An arginine stood out from one helix of our target, within reach of two aspartates on the binder. That target was excinuclease ABC subunit B from Rhodobacterales, or possibly one domain of it, and the binder was an 89-residue miniprotein that met it with two helices.

This was the target sequence: MLKHLALPALAILAACATPQEQCINTASNQVRTMQALISTTQGNIDRGYAIHRSQEPYEVIDVCYDADDNPYNCFHTEYRTKETPVTIDVAEERRKLAQLKRRLPAERRKMDAAITNCRIQFPE

And this was the starting design: MTEKEKQEFADVFIDYYLKQGAKGLLSEKDISDGIKLADYMIENMGGNFSPELLEKIKSMSEEERQEFMKEFLKDSDVKDIIIEMYLKD

A model of the two together, with the target as the first chain:
Amino acid sequence: MLKHLALPALAILAACATPQEQCINTASNQVRTMQALISTTQGNIDRGYAIHRSQEPYEVIDVCYDADDNPYNCFHTEYRTKETPVTIDVAEERRKLAQLKRRLPAERRKMDAAITNCRIQFPE
Amino acid sequence: MTEKEKQEFADVFIDYYLKQGAKGLLSEKDISDGIKLADYMIENMGGNFSPELLEKIKSMSEEERQEFMKEFLKDSDVKDIIIEMYLKD
């Protein structure tokens, strides 16, 4: 019993993120965040405004059943994304973009070195 | 203070916020606000940023810089500047 459970458990664990993949993901977090901020900031500059995203409730008609299995119209709440424009200071947004872009090459070099170390420490 | 020195101080703030964000401690908005704060602080607190302080910060390890920044941001004069920045927005 235990020998059979151990073998399936090892197979399941092998299907999860490997130690190498976890190491690489951690090493990549800062550059990934910077690239997301660059994308968002550039988009705000190109549009001239930022986008605020929130969840908006709305009612959806459904069919419910009473205790005697008789159908009747009922409602349940669903959510949809609502996007709202937000005023920005374009000059300030450009300064943020410049700071991010200026730092990115150095941070990529740090990330690349850390990824190389991940592969050494956790070979496939 | 030269433009290069101002940028080096700005880099200290930006690095702090990026590191906190990489640890999952800050949202994307918090990091963006931190970058704005760096520029605002350098512009409005120039007398608090000296070449001697910059050299001290450059001699610090990564962990020492993170701790220094935590304590720096708790200062009451710095808190007043942060509040001023948010009220301007």
């Amino acid at each position: 019993m235990l020998k059979h459970l151990a073998l399936p458990a090892l197979a399941i664990l092998a299907a999860c993120a490997t130690p190498q993949e976890q190491c690489i993901n951690t090493a990549s977090n800062q550059v990934r965040t910077m690239q997301a901020l660059i994308s968002t900031t550039q988009g705000n500059i190109d549009r001239g405004y930022a986008i605020h995203r929130s969840q908006e409730p709305y009612e959806v008609i459904d069919v419910c059943y009473d205790a005697d299995d008789n159908p009747y119209n009922c409602f349940h709440t669903e959510y949809r994304t609502k996007e709202t424009p937000v005023t920005i200071d374009v000059a300030e947004e450009r300064r943020k973009l410049a700071q991010l872009k200026r730092r990115l090459p150095a941070e990529r070099r740090k990330m690349d070195a850390a990824i190389t170390n991940c592969r050494i420490q956790f070979p496939e | 203070m030269t433009e290069k020195e101002k940028q080096e101080f700005a880099d200290v703030f930006i690095d702090y916020y990026l590191k906190q964000g990489a640890k999952g401690l800050l949202s994307e908005k918090d990091i963006s606000d931190g970058i704005k704060l760096a520029d605002y602080m350098i512009e409005n607190m120039g007398g608090n940023f000296s070449p001697e302080l910059l050299e001290k910060i450059k001699s610090m390890s990564e962990e020492e810089r993170q701790e220094f920044m935590k304590e720096f941001l708790k200062d009451s004069d710095v808190k007043d500047i942060i509040i001023e920045m948010y009220l301007k927005d």

No affinity was measured for this work; every structure and outcome here was a computed prediction. Each candidate was made from the best design so far, which I will call the template, and was compared with it.

We began on the binder's second helix, with Ile35Trp and Lys36Tyr. Ile35 had rested against target Lys96 and Leu100, while Lys36 had formed a salt bridge with target Glu92. Due to these changes, the predicted interaction was undermined, and no reliable bound arrangement emerged. Two adjacent aromatic rings may have been too bulky, though neither was tested alone.

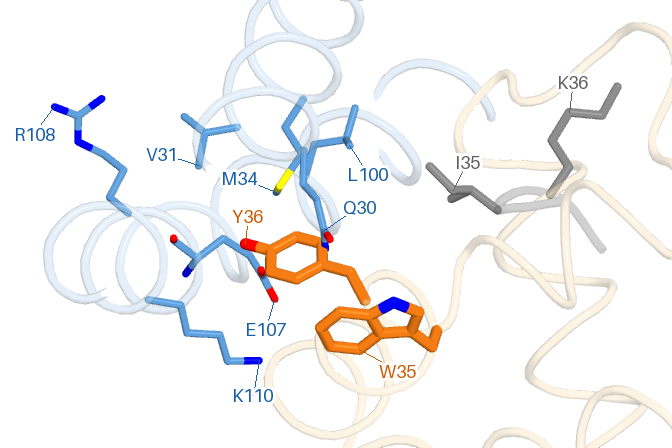
Ile35Trp and Lys36Tyr are overlaid on the template pose near target Met34, Leu100 and Glu107, with old side chains gray, new ones orange and target residues blue. Here and below, any dashes link polar atoms that lie close in one sampled model; some don't hold up in repeat predictions, and the text doesn't count them.

Next came Ile14Ser and Ile35Gly. Ile14, on the first helix, had lain against target Gln99 and our arginine, Arg103, and Ile35 against Lys96 and Leu100. With both applied, modelled binding was reduced, and the binder's placement became uncertain. Both changes removed nonpolar surface, and glycine may also have loosened its helix.

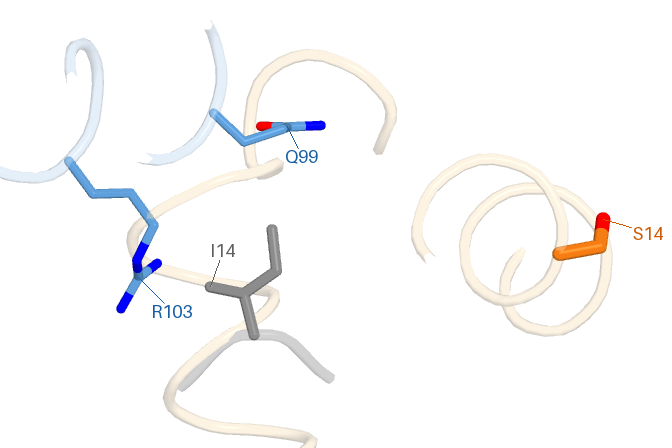
Ile14Ser is overlaid on the template pose beside target Gln99 and Arg103.

Another candidate combined Lys19His with Ala22Thr. Lys19 had sat near the like charge of target Lys110, and Ala22 had touched target Gln30. Predicted binding trailed that of the template, with no dependable contacts to inspect. Any relief of repulsion was apparently outweighed, perhaps because branched threonine fitted poorly where alanine had been.

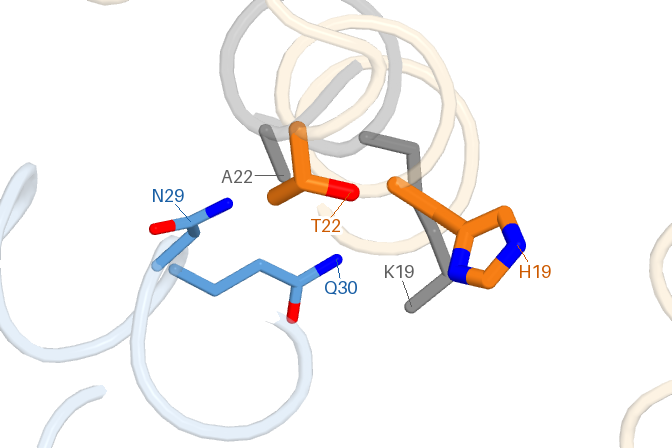
Lys19His and Ala22Thr are shown with target Asn29 and Gln30.

Lys19Tyr replaced that same lysine, this time alongside Glu28Met, at a second-helix glutamate that had leaned on target Leu37. The pair made computed binding weaker. The complex could not be modelled with confidence, so the contacts offered no explanation, and the blame could not be divided.

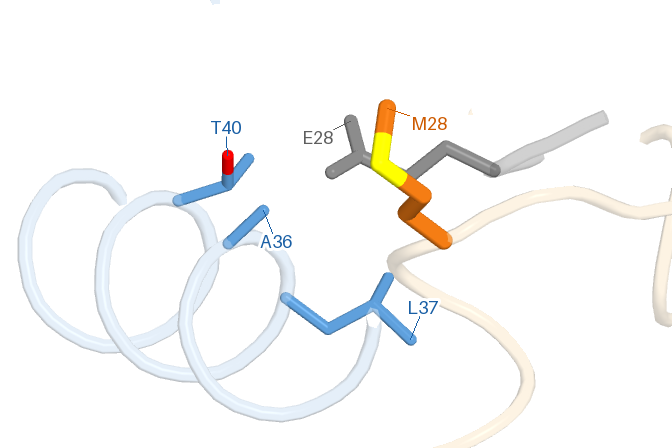
Glu28Met is superimposed on the template pose by target Ala36, Leu37 and Thr40.

What about Leu18Glu? The binder's leucine had nestled against target Gln30 and Met34. Upon this change, the complex was predicted to form less readily, and its geometry was left in doubt. The likely cost was putting a charge, which prefers water, against a greasy methionine.

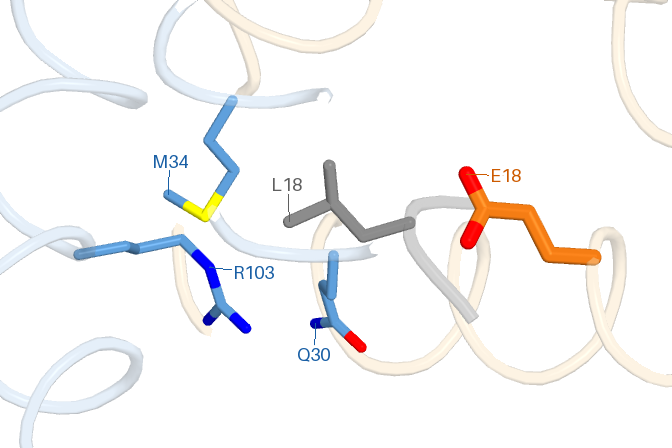
Leu18Glu is overlaid on the template pose near target Gln30, Met34 and Arg103.

Then we had Gln7Asp with Asp11Gln. Gln7 had hydrogen-bonded to target Gln99 and touched Arg102, while Asp11 had made salt bridges to target Arg102 and Arg103. The predicted effect on the binder's hold was a loosening, with no trustworthy placement. An acid one helical turn away apparently could not stand in for the one removed.

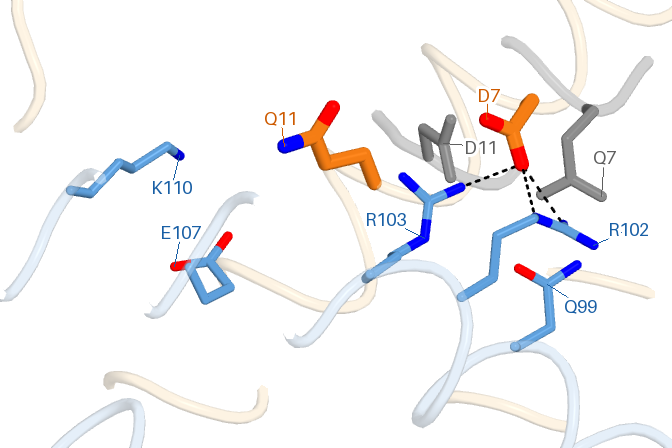
Gln7Asp and Asp11Gln appear with target Gln99, Arg102 and Arg103.

Ile14Gln and Lys19Tyr altered the isoleucine lying on target Gln99 and Arg103 and the lysine near target Lys110. Due to this pair, the modelled interaction suffered, and no clear docking was found. Polar glutamine may have covered the carbon stems of those side chains less well than isoleucine, although the tyrosine could also have contributed.

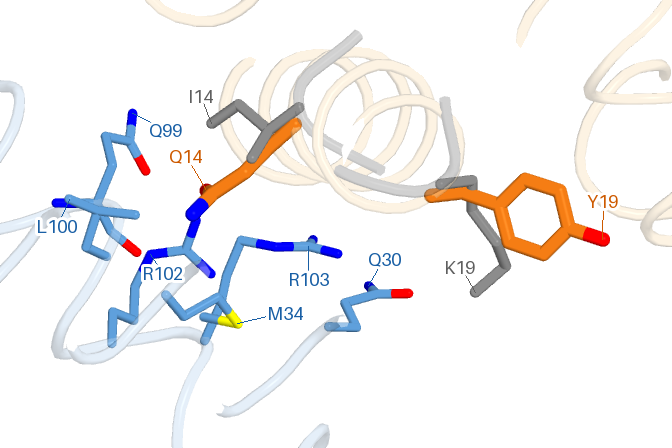
Ile14Gln and Lys19Tyr are superimposed on the template pose near target Gln30, Gln99 and Arg103.

Asp11Gln was then tried alone, at the aspartate bridging target Arg102 and Arg103. With it applied, expected binding was reduced, and the bound structure was uncertain. Glutamine could offer hydrogen bonds but no negative charge, which suggested that the charge itself mattered to this arginine pair.

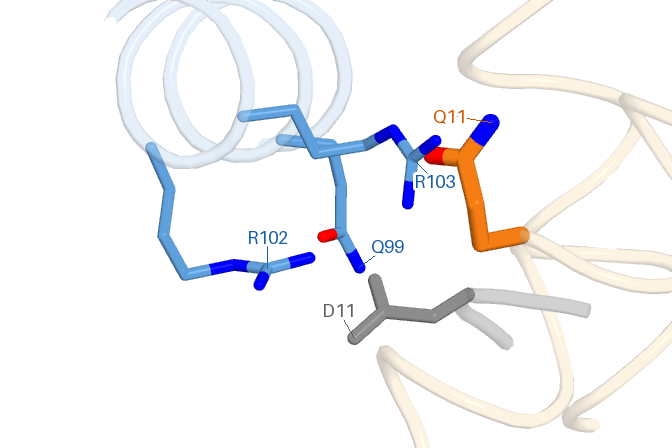
Asp11Gln is overlaid on the template pose beside target Gln99, Arg102 and Arg103.

Asp39Asn also traded an acid for an amide, at a second-helix residue that had hydrogen-bonded to target Gln99. Predicted binding far surpassed that of the starting design, and this candidate became the template. Asn39 kept the bond to Gln99, added one to target Glu92 and touched Arg95. An amide can donate a hydrogen bond to a glutamate that an aspartate would repel, which probably explained the gain.

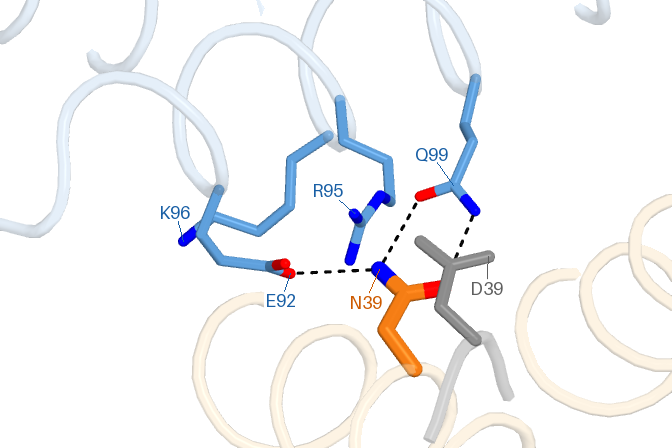
Asp39Asn is shown among target Glu92, Arg95, Lys96 and Gln99.

On that background came Ala10Lys and Lys36Glu. Ala10 had only grazed target Gln99, and in this template Lys36 had scarcely reached target Glu92 and Lys96. The changes made predicted binding stronger, and both were carried forward. Lys10 still only grazed Gln99, whereas Glu36 formed a salt bridge with Lys96, despite lying against the like-charged Glu92. That bridge was a plausible reason, but neither change was isolated.

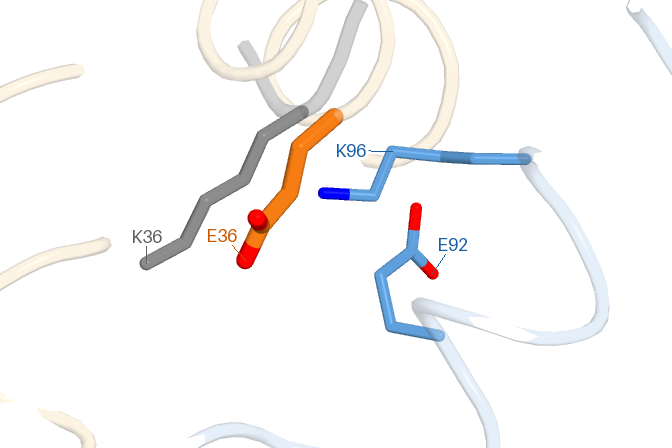
Lys36Glu appears with target Glu92 and Lys96.

Ala22Leu enlarged a residue that by now sat against target Asn29 and Gln30, with a backbone hydrogen bond to Asn29. Upon this change, the modelled complex formed far less readily, and the binder found no convincing seat. Where the chains approached so closely, there was probably room for a methyl group and little more.

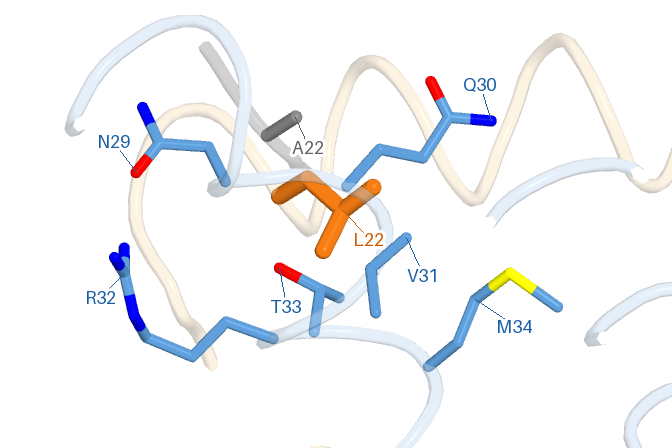
Ala22Leu is superimposed on the template pose near target Asn29, Gln30 and Thr33.

Ile31Thr arrived together with Asn39Asp. Ile31 had contacted target Leu37, and Asn39 had hydrogen-bonded to target Glu92 and Gln99. The computed hold became much looser, leaving no reliable picture of the interface. Undoing the earlier amide substitution could have accounted for much of that, so the cost of a polar threonine beside Leu37 remained unknown.

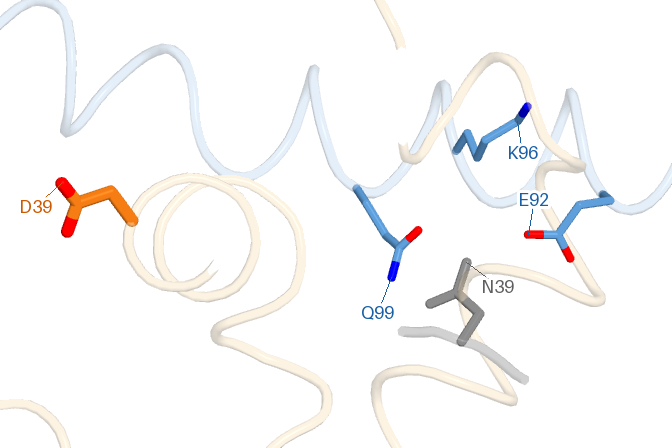
Asn39Asp is overlaid on the template pose by target Glu92, Lys96 and Gln99.

Glu28Met then returned on its own. In this template, Glu28 had lain along target Ala36 and Leu37 and hydrogen-bonded to Thr40. Due to the change, the predicted interaction was severely undermined, and the binding geometry was unresolved. Methionine could mimic the glutamate's carbon stem but not its charged tip, so losing the bond to Thr40 was a likely cause.

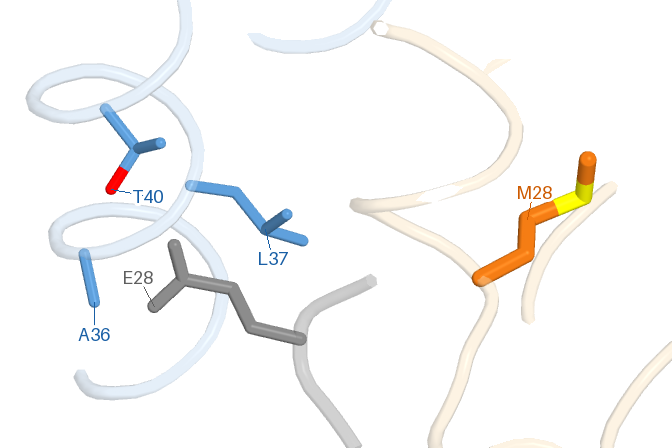
Glu28Met is overlaid on the template pose beside target Ala36, Leu37 and Thr40.

The next candidate paired Asp15Met with Asn39Asp. Asp15 had formed a salt bridge with target Arg103 while sitting near acidic Glu107, and Asn39 had linked target Glu92 and Gln99. With both applied, modelled binding was greatly reduced. Met15 settled against Glu107 without the bridge, and Asp39 paired with target Arg95 but faced the like charge of Glu92.

Elsewhere, binder Ile14 lost touch with target Arg103, as did binder Glu28 with target Ala36, while binder Gln7 and Lys19 gained contacts with target Gln99 and Gln30, respectively. The new contacts apparently could not repay the lost ones.

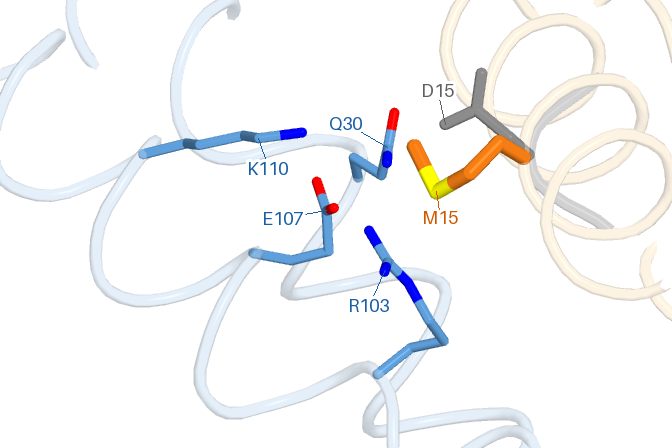
Asp15Met is shown with target Gln30, Arg103, Glu107 and Lys110.

Leu18Ile reshaped the side chain resting on target Gln30 and Met34. Predicted binding resembled that of the template, which was retained. Ile18 touched the same two residues; binder Lys19 gained contact with target Gln30, and Ala22 lost its backbone bond to target Asn29. Taken with the earlier glutamate, this suggested that nonpolar character mattered more here than exact branching.

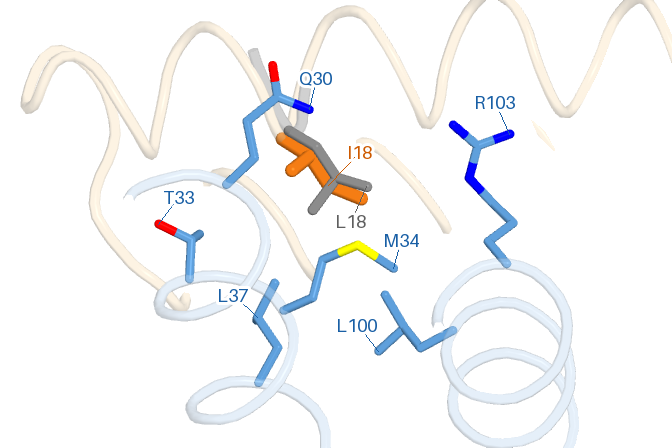
Leu18Ile appears among target Gln30, Thr33, Met34 and Leu37.

Ile31Val and Asn39Thr changed the isoleucine on target Leu37 and the asparagine bonded to target Glu92 and Gln99. Together they made expected binding weaker. Val31 still reached Leu37, but Thr39 merely brushed Gln99. Binder Gln7 and Asp15 gained hydrogen bonds to target Gln99 and Gln30, respectively, and the binder's Asp89 came near the target's own Asp89. Threonine was probably too short to replace the amide, though the valine may have shared the cost.

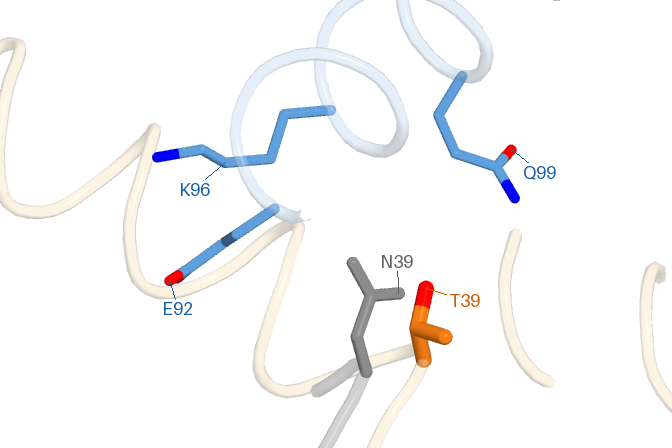
Asn39Thr is shown beside target Glu92, Lys96 and Gln99.

Ala22Leu was also tried with Glu36Asp. Ala22 had been tucked against target Asn29 and Gln30, and Glu36 had touched target Glu92 and bridged to Lys96. Upon these changes, the complex was predicted to form much less readily, with no credible docking. The leucine had done comparable harm alone, so this said little about shortening the acid.

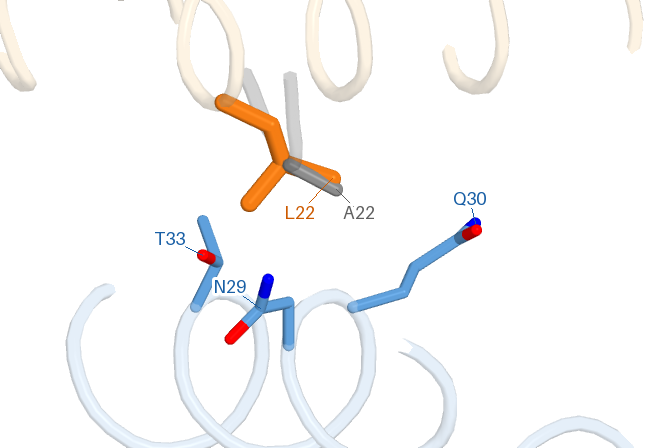
Ala22Leu appears with target Asn29, Gln30 and Thr33.

Asp11Ala and Glu28Phe replaced two acids, the first paired with target Arg102 and Arg103, the second lying on target Ala36 and Leu37 and bonded to Thr40. The predicted hold was far looser, and the binder could not be placed with any certainty. Losing polar anchors on both helices was the likely reason, consistent with the single changes at each position.

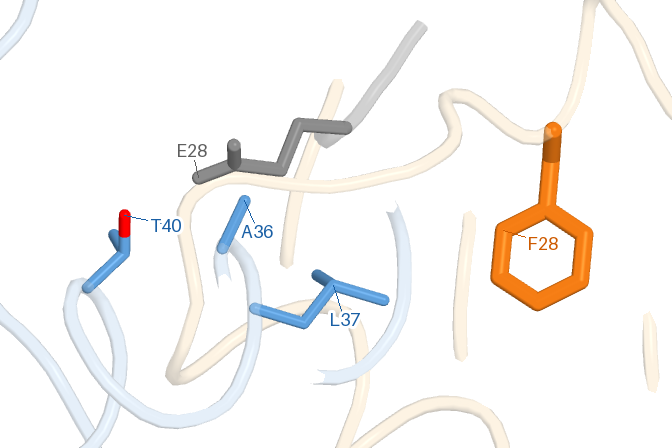
Glu28Phe is superimposed on the template pose near target Ala36, Leu37 and Thr40.

The best design overall therefore carried Ala10Lys, Lys36Glu and Asp39Asn. Its interface was modelled with confidence, and it was predicted to bind far better than the start.

This was its sequence: MTEKEKQEFKDVFIDYYLKQGAKGLLSEKDISDGIELANYMIENMGGNFSPELLEKIKSMSEEERQEFMKEFLKDSDVKDIIIEMYLKD

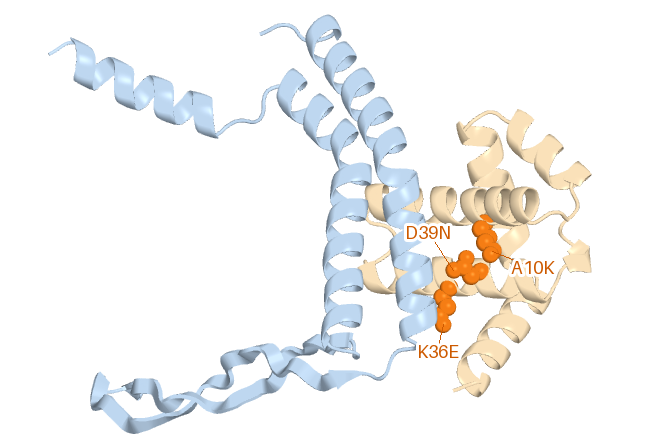
The whole final complex shows the target in pale blue and the binder in pale orange, with orange spheres for the side chains changed by Ala10Lys, Lys36Glu and Asp39Asn.

So what did this target want from a binder? On the first helix, the predictions favored an acid at position 11, facing target Arg102 and Arg103, and probably another at 15, although that one was never changed alone. They favored a nonpolar leucine or isoleucine at 18 against target Met34, and a small alanine at 22 beside target Asn29 and Gln30.

On the second helix, the clearest preference was for asparagine at 39, neutral and long enough to hydrogen-bond to both target Glu92 and Gln99. Glutamate suited position 28, where it reached target Thr40, and seemingly 36, where it met target Lys96, though that gain came jointly with Lys10. The binder's isoleucines at 14, 31 and 35 supplied packing against target Arg103, Leu37 and Lys96, respectively, but were tested only in combinations.

The predictions argued against an acid at 18 or 39, bulk at 22, and removing the acids at 11 or 28. Above all, they favored matching each charge to its own surroundings: trading an acid for an amide weakened predicted binding beside the target's arginine pair, and greatly strengthened it beside the target's Glu92.